Mutating a nanobody against Donghicola acetolactate synthase

The target was acetolactate synthase from Donghicola, possibly a single domain of it: MSVVRISVFVALFGAATTAAGQEGAPTVPSGLDLSLQEVILENLPDGKVQARYRYLAPDLADAGYDRVAGDFPALCDQYALPELTGQGHDVAHIILSMSDRPVVFGDSDPEAVQFFEAFSVTDATCVWEAF

The starting nanobody, numbered sequentially along its chain, was: QVQLVESGGGLVQAGGSLRLSCAASGYTSNIRAVGWFRQAPGKEREGVAAMQTAIGSTLYADSVKGRFTISRDKGKNTVYLQMDSLKPEDTATYYCAASDYNNGGGEWDHWGQGTQVTVSS

Computed backbone of the complex, before any changes:
Amino acid sequence: MSVVRISVFVALFGAATTAAGQEGAPTVPSGLDLSLQEVILENLPDGKVQARYRYLAPDLADAGYDRVAGDFPALCDQYALPELTGQGHDVAHIILSMSDRPVVFGDSDPEAVQFFEAFSVTDATCVWEAF
Amino acid sequence: QVQLVESGGGLVQAGGSLRLSCAASGYTSNIRAVGWFRQAPGKEREGVAAMQTAIGSTLYADSVKGRFTISRDKGKNTVYLQMDSLKPEDTATYYCAASDYNNGGGEWDHWGQGTQVTVSS
């Protein structure tokens, strides 16, 4: 694991991260430990933004998709979208990912467990993208 | 191994109703979403309705909102599409589909063979 990921994990500090809510470690319905690995922003032709929030979840393989599926809308509505709009972005799409181990964006790791969900933004709300 | 089998298609008059069923069998533990697609002759296949299996979130195409309802019976591994207030432009082959969780989302990995719905004017 890289030094950058250790620094993010240390900044979250301890079992009381749920009480600190807004610092790096989001609180999600599953209770799974998550840390934000990186955010990637892409400007779209119409002046809107697409954002990728890439989370690290070391226990993801044991948790499984069914346990964490509800975490994605919570992350989108409670953390990603508010942060982006607070920064002045007009957000079109938010893509959230979880990985049980660090994976460089654009690389593949066949041993990594990764889950993804995509959302469009409508009326300041994340709407699940199925199509 | 997931197999999807649609049933319930047929001929119906405009304004009528029809309920499609999709029975799933095989290895279904990796399925994150189920949905219905349709394809009219000479057109591309389009999404109609989808449901995220774990939390039940749904999405509908604008052309069917308020008229179509996706639902499921988890105990029977069956997904339904209730189609009300049918219009001639709803005429198509309807396909059940399922999506495995993966790195991209939005991909539909398993498909039924389709059932014909014909709405007469």

Every judgment of binding here came from a computed assessment of a predicted structure, and nothing was measured.

1. Predicted affinity after p.Ile55Leu was essentially unchanged. In the binder's CDR2, isoleucine and leucine both rested against target Ala69 and Gly70, so this contact seemed indifferent to where the side chain branched. The starting design remained the baseline.

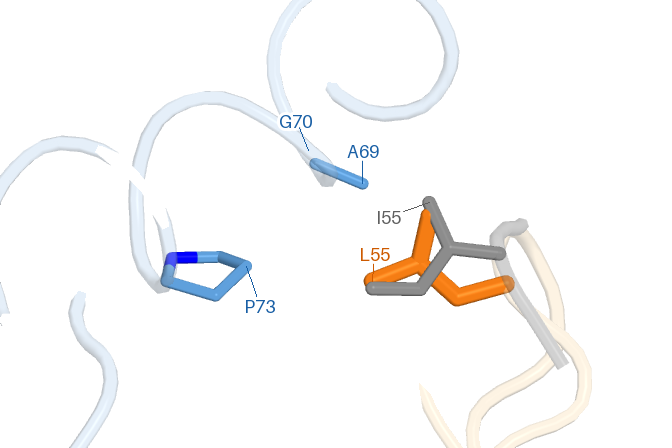
The p.Ile55Leu site beside target Ala69, Gly70 and Pro73, with the old side chain gray, the new one orange and target residues blue. Each close-up shows one of several predicted models, with close polar atoms joined by dashes; the text goes by what most predictions agree on, which may be fewer bonds.

2. In the p.Gln52Asn variant, the binder's modelled hold was far stronger. Both amides at this CDR2 position hydrogen-bonded to target Tyr65 and lay against Trp128, but the neighbouring contacts shifted. Binder Ile55 exchanged target Gly70 for Pro73 and Glu117, and binder Ser57 reached target Trp128. Removing one methylene probably let the loop settle more snugly. This became the baseline.

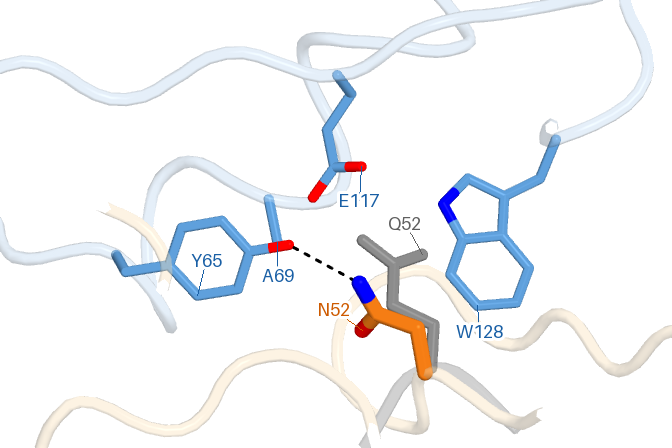
The p.Gln52Asn site with target Tyr65, Ala69, Glu117 and Trp128.

3. The prediction flagged p.Gly105Tyr as probably neutral for affinity. The CDR3 glycine had only grazed target Phe116 and Glu129, whereas tyrosine leaned on Phe116. The added aromatic contact brought no evident benefit, and glycine stayed.

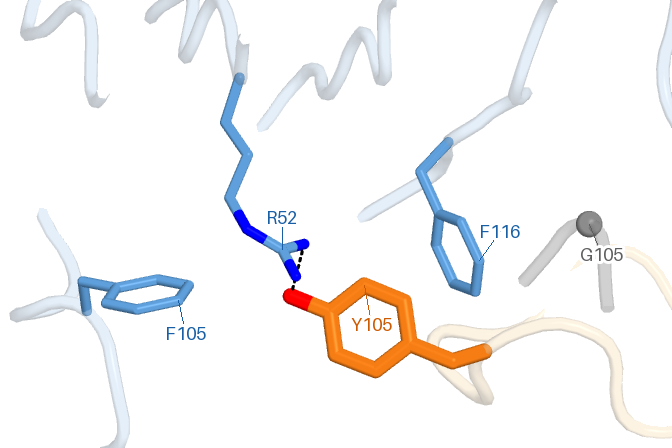
The p.Gly105Tyr site with target Arg52, Phe105 and Phe116, the old binder superposed on the new pose.

4. Computed affinity after p.Ile55Leu, now made alongside Asn52, was reduced. Leucine kept target Ala69 and Pro73 but missed Glu117, which isoleucine had reached since step 2. Branching apparently mattered once the loop had these new contacts, and Ile55 was retained.

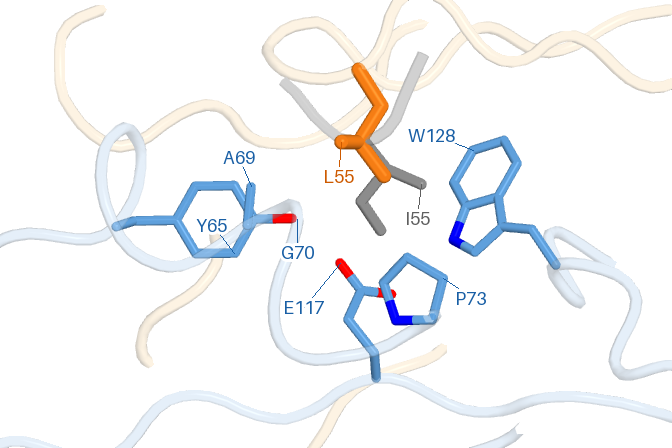
The p.Ile55Leu site among target residues including Ala69, Pro73 and Glu117.

5. In the p.Tyr101Val variant, the predicted grip on the target was about the same. Valine met target Tyr65 and Phe115 as the CDR3 tyrosine had, suggesting that a small hydrophobic group sufficed against those rings. The baseline did not change.

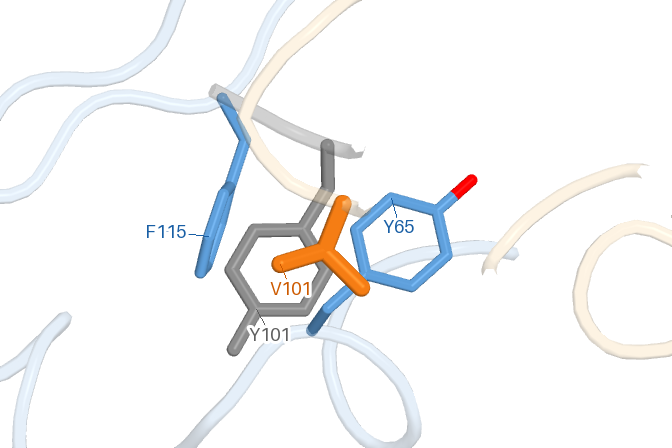
The p.Tyr101Val site with target Tyr65 and Phe115.

6. Pairing p.Tyr101Val with p.Gly105Pro was flagged as a large predicted affinity gain. Val101 kept the same target partners, while proline lay across target Phe116, Glu117 and Ala118, a strand that glycine had hardly reached. Binder Leu59 also gained target Trp128, and binder Trp108 gained target Phe131. Since valine alone had been neutral, the comparison pointed to proline, at least in valine's company. Its ring may have both fitted the strand and stiffened CDR3. Both mutations entered the baseline.

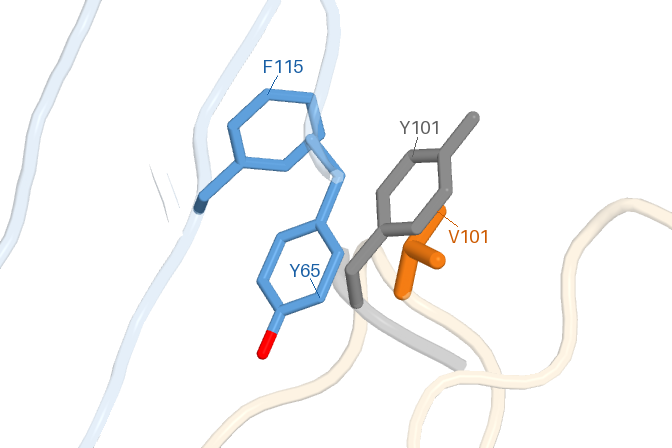
The p.Tyr101Val site of the double mutant, with target Tyr65 and Phe115.

7. Expected affinity after p.Asn102Ser fell. This CDR3 residue was peripheral, brushing target Gln114 and Phe115 as asparagine, and Gln114 and Phe116 as serine. Binder Arg32 even gained a hydrogen bond to the target's Phe116 backbone, so the contacts did not explain the loss. Asn102 stayed.

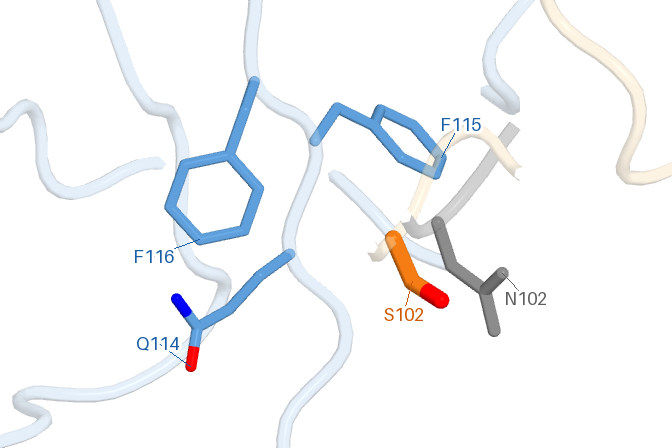
The p.Asn102Ser site beside target Gln114, Phe115 and Phe116.

8. In the p.Met51Tyr variant, the modelled hold was weaker. Either residue at this CDR2 position only skimmed target Trp128, leaving no clear cause at the interface. A rigid ring may have fitted the nanobody itself less well than the flexible methionine, which was kept.

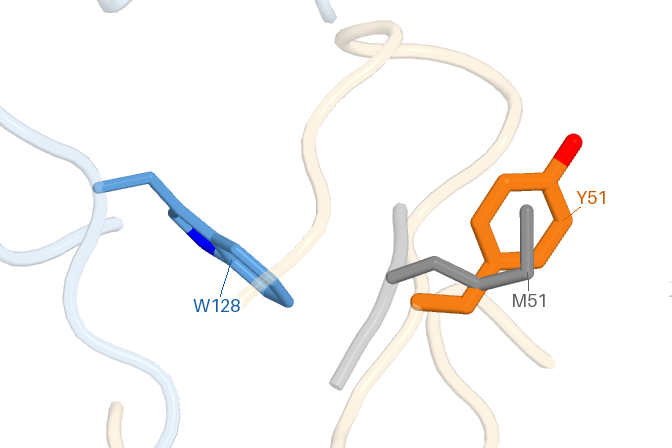
The p.Met51Tyr site with target Trp128.

9. Together, p.Ser57Ile and p.Leu59Gly registered as making little difference to predicted affinity. In CDR2, isoleucine preserved serine's contact with target Trp128, but glycine gave up most of leucine's coverage of target Trp128 through Phe131. Binder Trp108 lost its packing and backbone hydrogen bond with target Ala130, and binder Ile55 traded target Glu117 for Gly70. The more hydrophobic residue 57 might have compensated, but neither mutation was tested alone. Neither was kept.

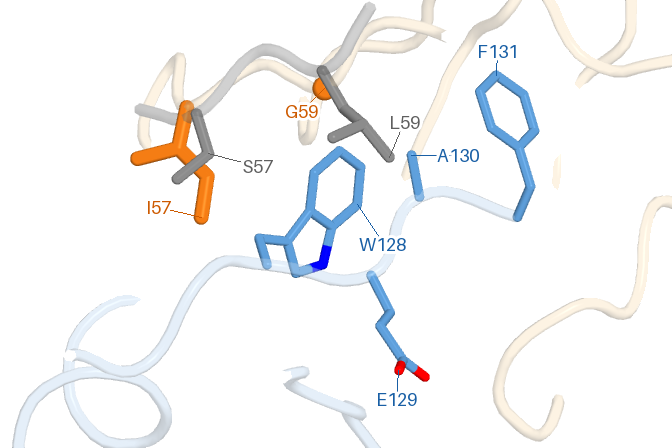
The p.Ser57Ile and p.Leu59Gly sites along target Trp128 through Phe131.

10. Computed affinity after p.Ala33Met stayed about level. The CDR1 alanine sat against target Trp128, and methionine extended that contact to Ala130. The cost of ordering a long side chain perhaps cancelled the extra packing, and the baseline stood.

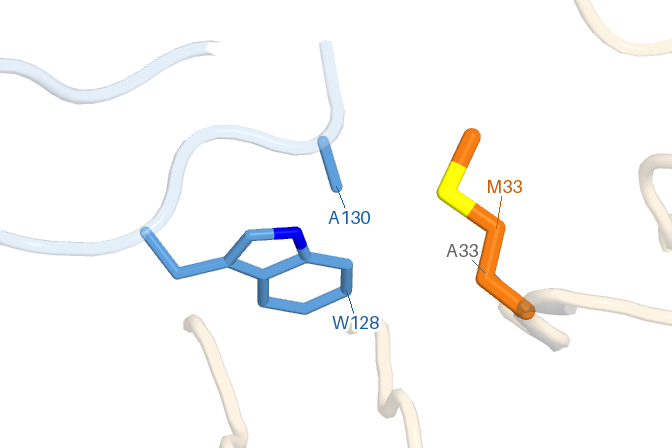
The p.Ala33Met site with target Trp128 and Ala130.

11. The p.Asn52Gly variant was predicted to hold the target less tightly. Glycine lost the hydrogen bond to target Tyr65 and most of the contact with Trp128. New contacts from binder Ala54 to target Asp66 and binder Ile55 to target Trp128 apparently could not replace the amide, so Asn52 remained.

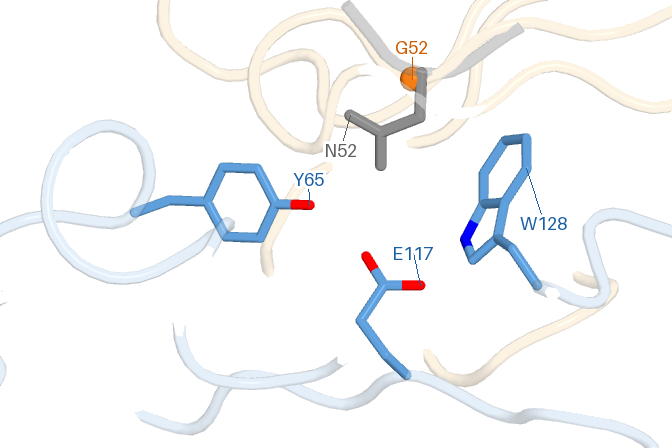
The p.Asn52Gly site with target Tyr65, Glu117 and Trp128.

12. The prediction for p.Val101Arg with p.Gly106Arg indicated no real change in affinity. In CDR3, Arg101 kept target Tyr65 but lost Phe115. Arg106, replacing a glycine that scarcely met target Ala130, lay against Ala118 and Glu129 through Phe131 and formed a salt bridge with Glu129. Binder Trp108 meanwhile lost target Phe131. Gains and losses may have balanced, and the pair was not carried forward.

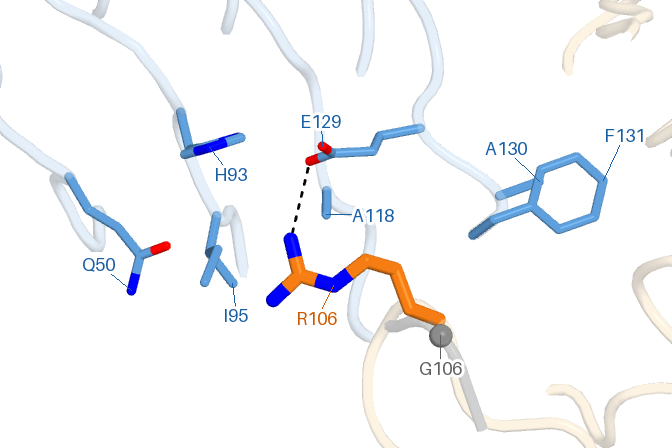
The p.Gly106Arg site among target residues including Ala118, Glu129, Ala130 and Phe131.

13. Predicted affinity after p.Pro105Leu dropped sharply. Leucine retained target Phe116, Glu117 and Ala118 and added Ile95, while binder Leu59 lost target Trp128. With the local partners preserved, the loss suggested that proline's compact shape or backbone constraint mattered more than hydrophobic reach. Proline stayed.

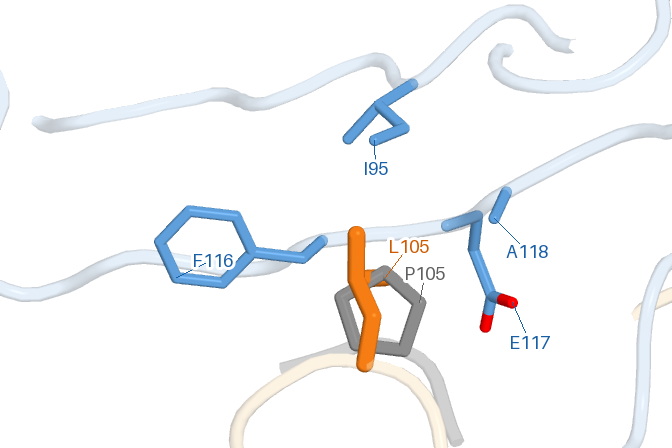
The p.Pro105Leu site with target Ile95, Phe116, Glu117 and Ala118.

14. In the variant combining p.Ala50Val and p.Met51Trp, the computed hold was far weaker. In CDR2, Ala50 had nestled against target Trp128 and Phe131, with Met51 just grazing Trp128. The mutant could not be placed reliably, so its contacts could not be read. Crowding was plausible, but neither mutation could be blamed individually, and both were dropped.

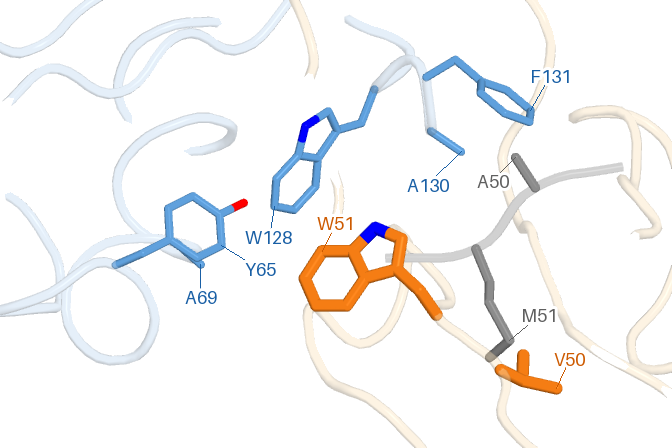
The p.Ala50Val and p.Met51Trp sites with target residues including Trp128 and Phe131.

15. The prediction flagged p.Ala33Thr as an affinity gain. Threonine, like alanine, lay against target Trp128, so no new partner explained the improvement. A short, branched side chain may have fitted the indole better than either alanine or the long methionine. This became the baseline.

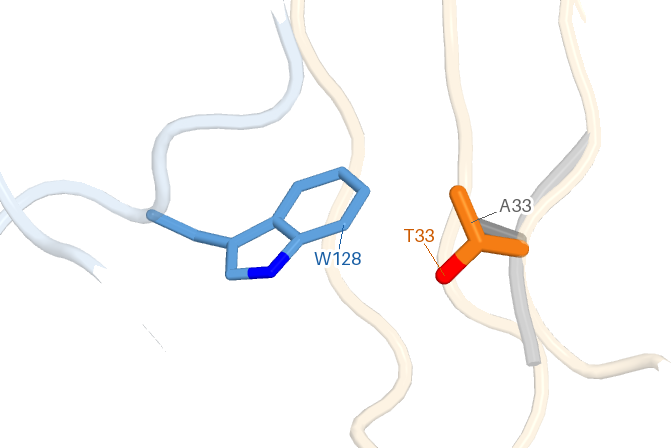
The p.Ala33Thr site with target Trp128.

16. Modelled affinity after p.Pro105Tyr was greatly reduced. Tyrosine kept target Ala118 and reached Ile95 and Glu129, but left Phe116 and Glu117, although binder Arg32 gained contact with the latter. This agreed with step 3, where tyrosine had done no better than glycine, and again suggested a need for proline's geometry. The baseline was retained.

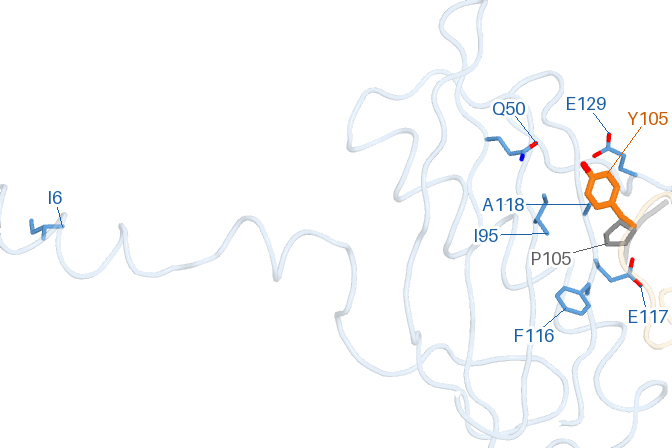
The p.Pro105Tyr site among target residues including Ile95, Phe116, Ala118 and Glu129.

The best design came from step 15 and carried p.Ala33Thr, p.Gln52Asn, p.Tyr101Val and p.Gly105Pro. Its interface was confidently modelled, and its predicted binding was far better than at the start. Its sequence was: QVQLVESGGGLVQAGGSLRLSCAASGYTSNIRTVGWFRQAPGKEREGVAAMNTAIGSTLYADSVKGRFTISRDKGKNTVYLQMDSLKPEDTATYYCAASDVNNGPGEWDHWGQGTQVTVSS

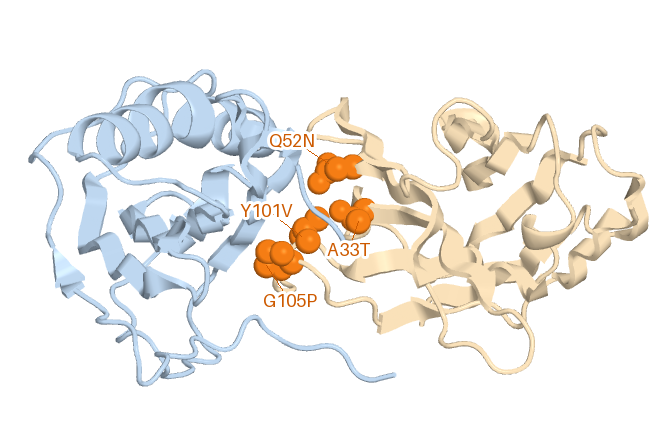
The whole final complex, with the target pale blue, the binder pale orange and side chains differing from the start as orange spheres.

Overall, the predictions favored compact side chains fitted around the target's aromatic residues. Target Trp128 was surrounded by binder Thr33, Ala50, Asn52, Ser57 and Leu59, while target Phe131 met binder Phe37, Ala50, Leu59 and Trp108. That binder tryptophan also hydrogen-bonded to the target's Ala130 backbone. On the helical side, target Tyr65 gathered binder Arg32, Asn52, Ala54 and Val101, and Arg32 formed a salt bridge with target Asp66, having started with Glu117.

The clearest computed preferences in the binder were a short hydrogen-bonding amide at 52 and proline at 105, against the target strand from Phe116 to Ala118. Threonine at 33 and isoleucine at 55 were also favored, whereas position 101 accepted valine or tyrosine. The predictions argued against trimming Asn52 to glycine, replacing Pro105 with larger residues, putting serine at 102 or introducing aromatic bulk at 51. Reaching more target residues with a longer side chain was not, by itself, enough to improve predicted binding.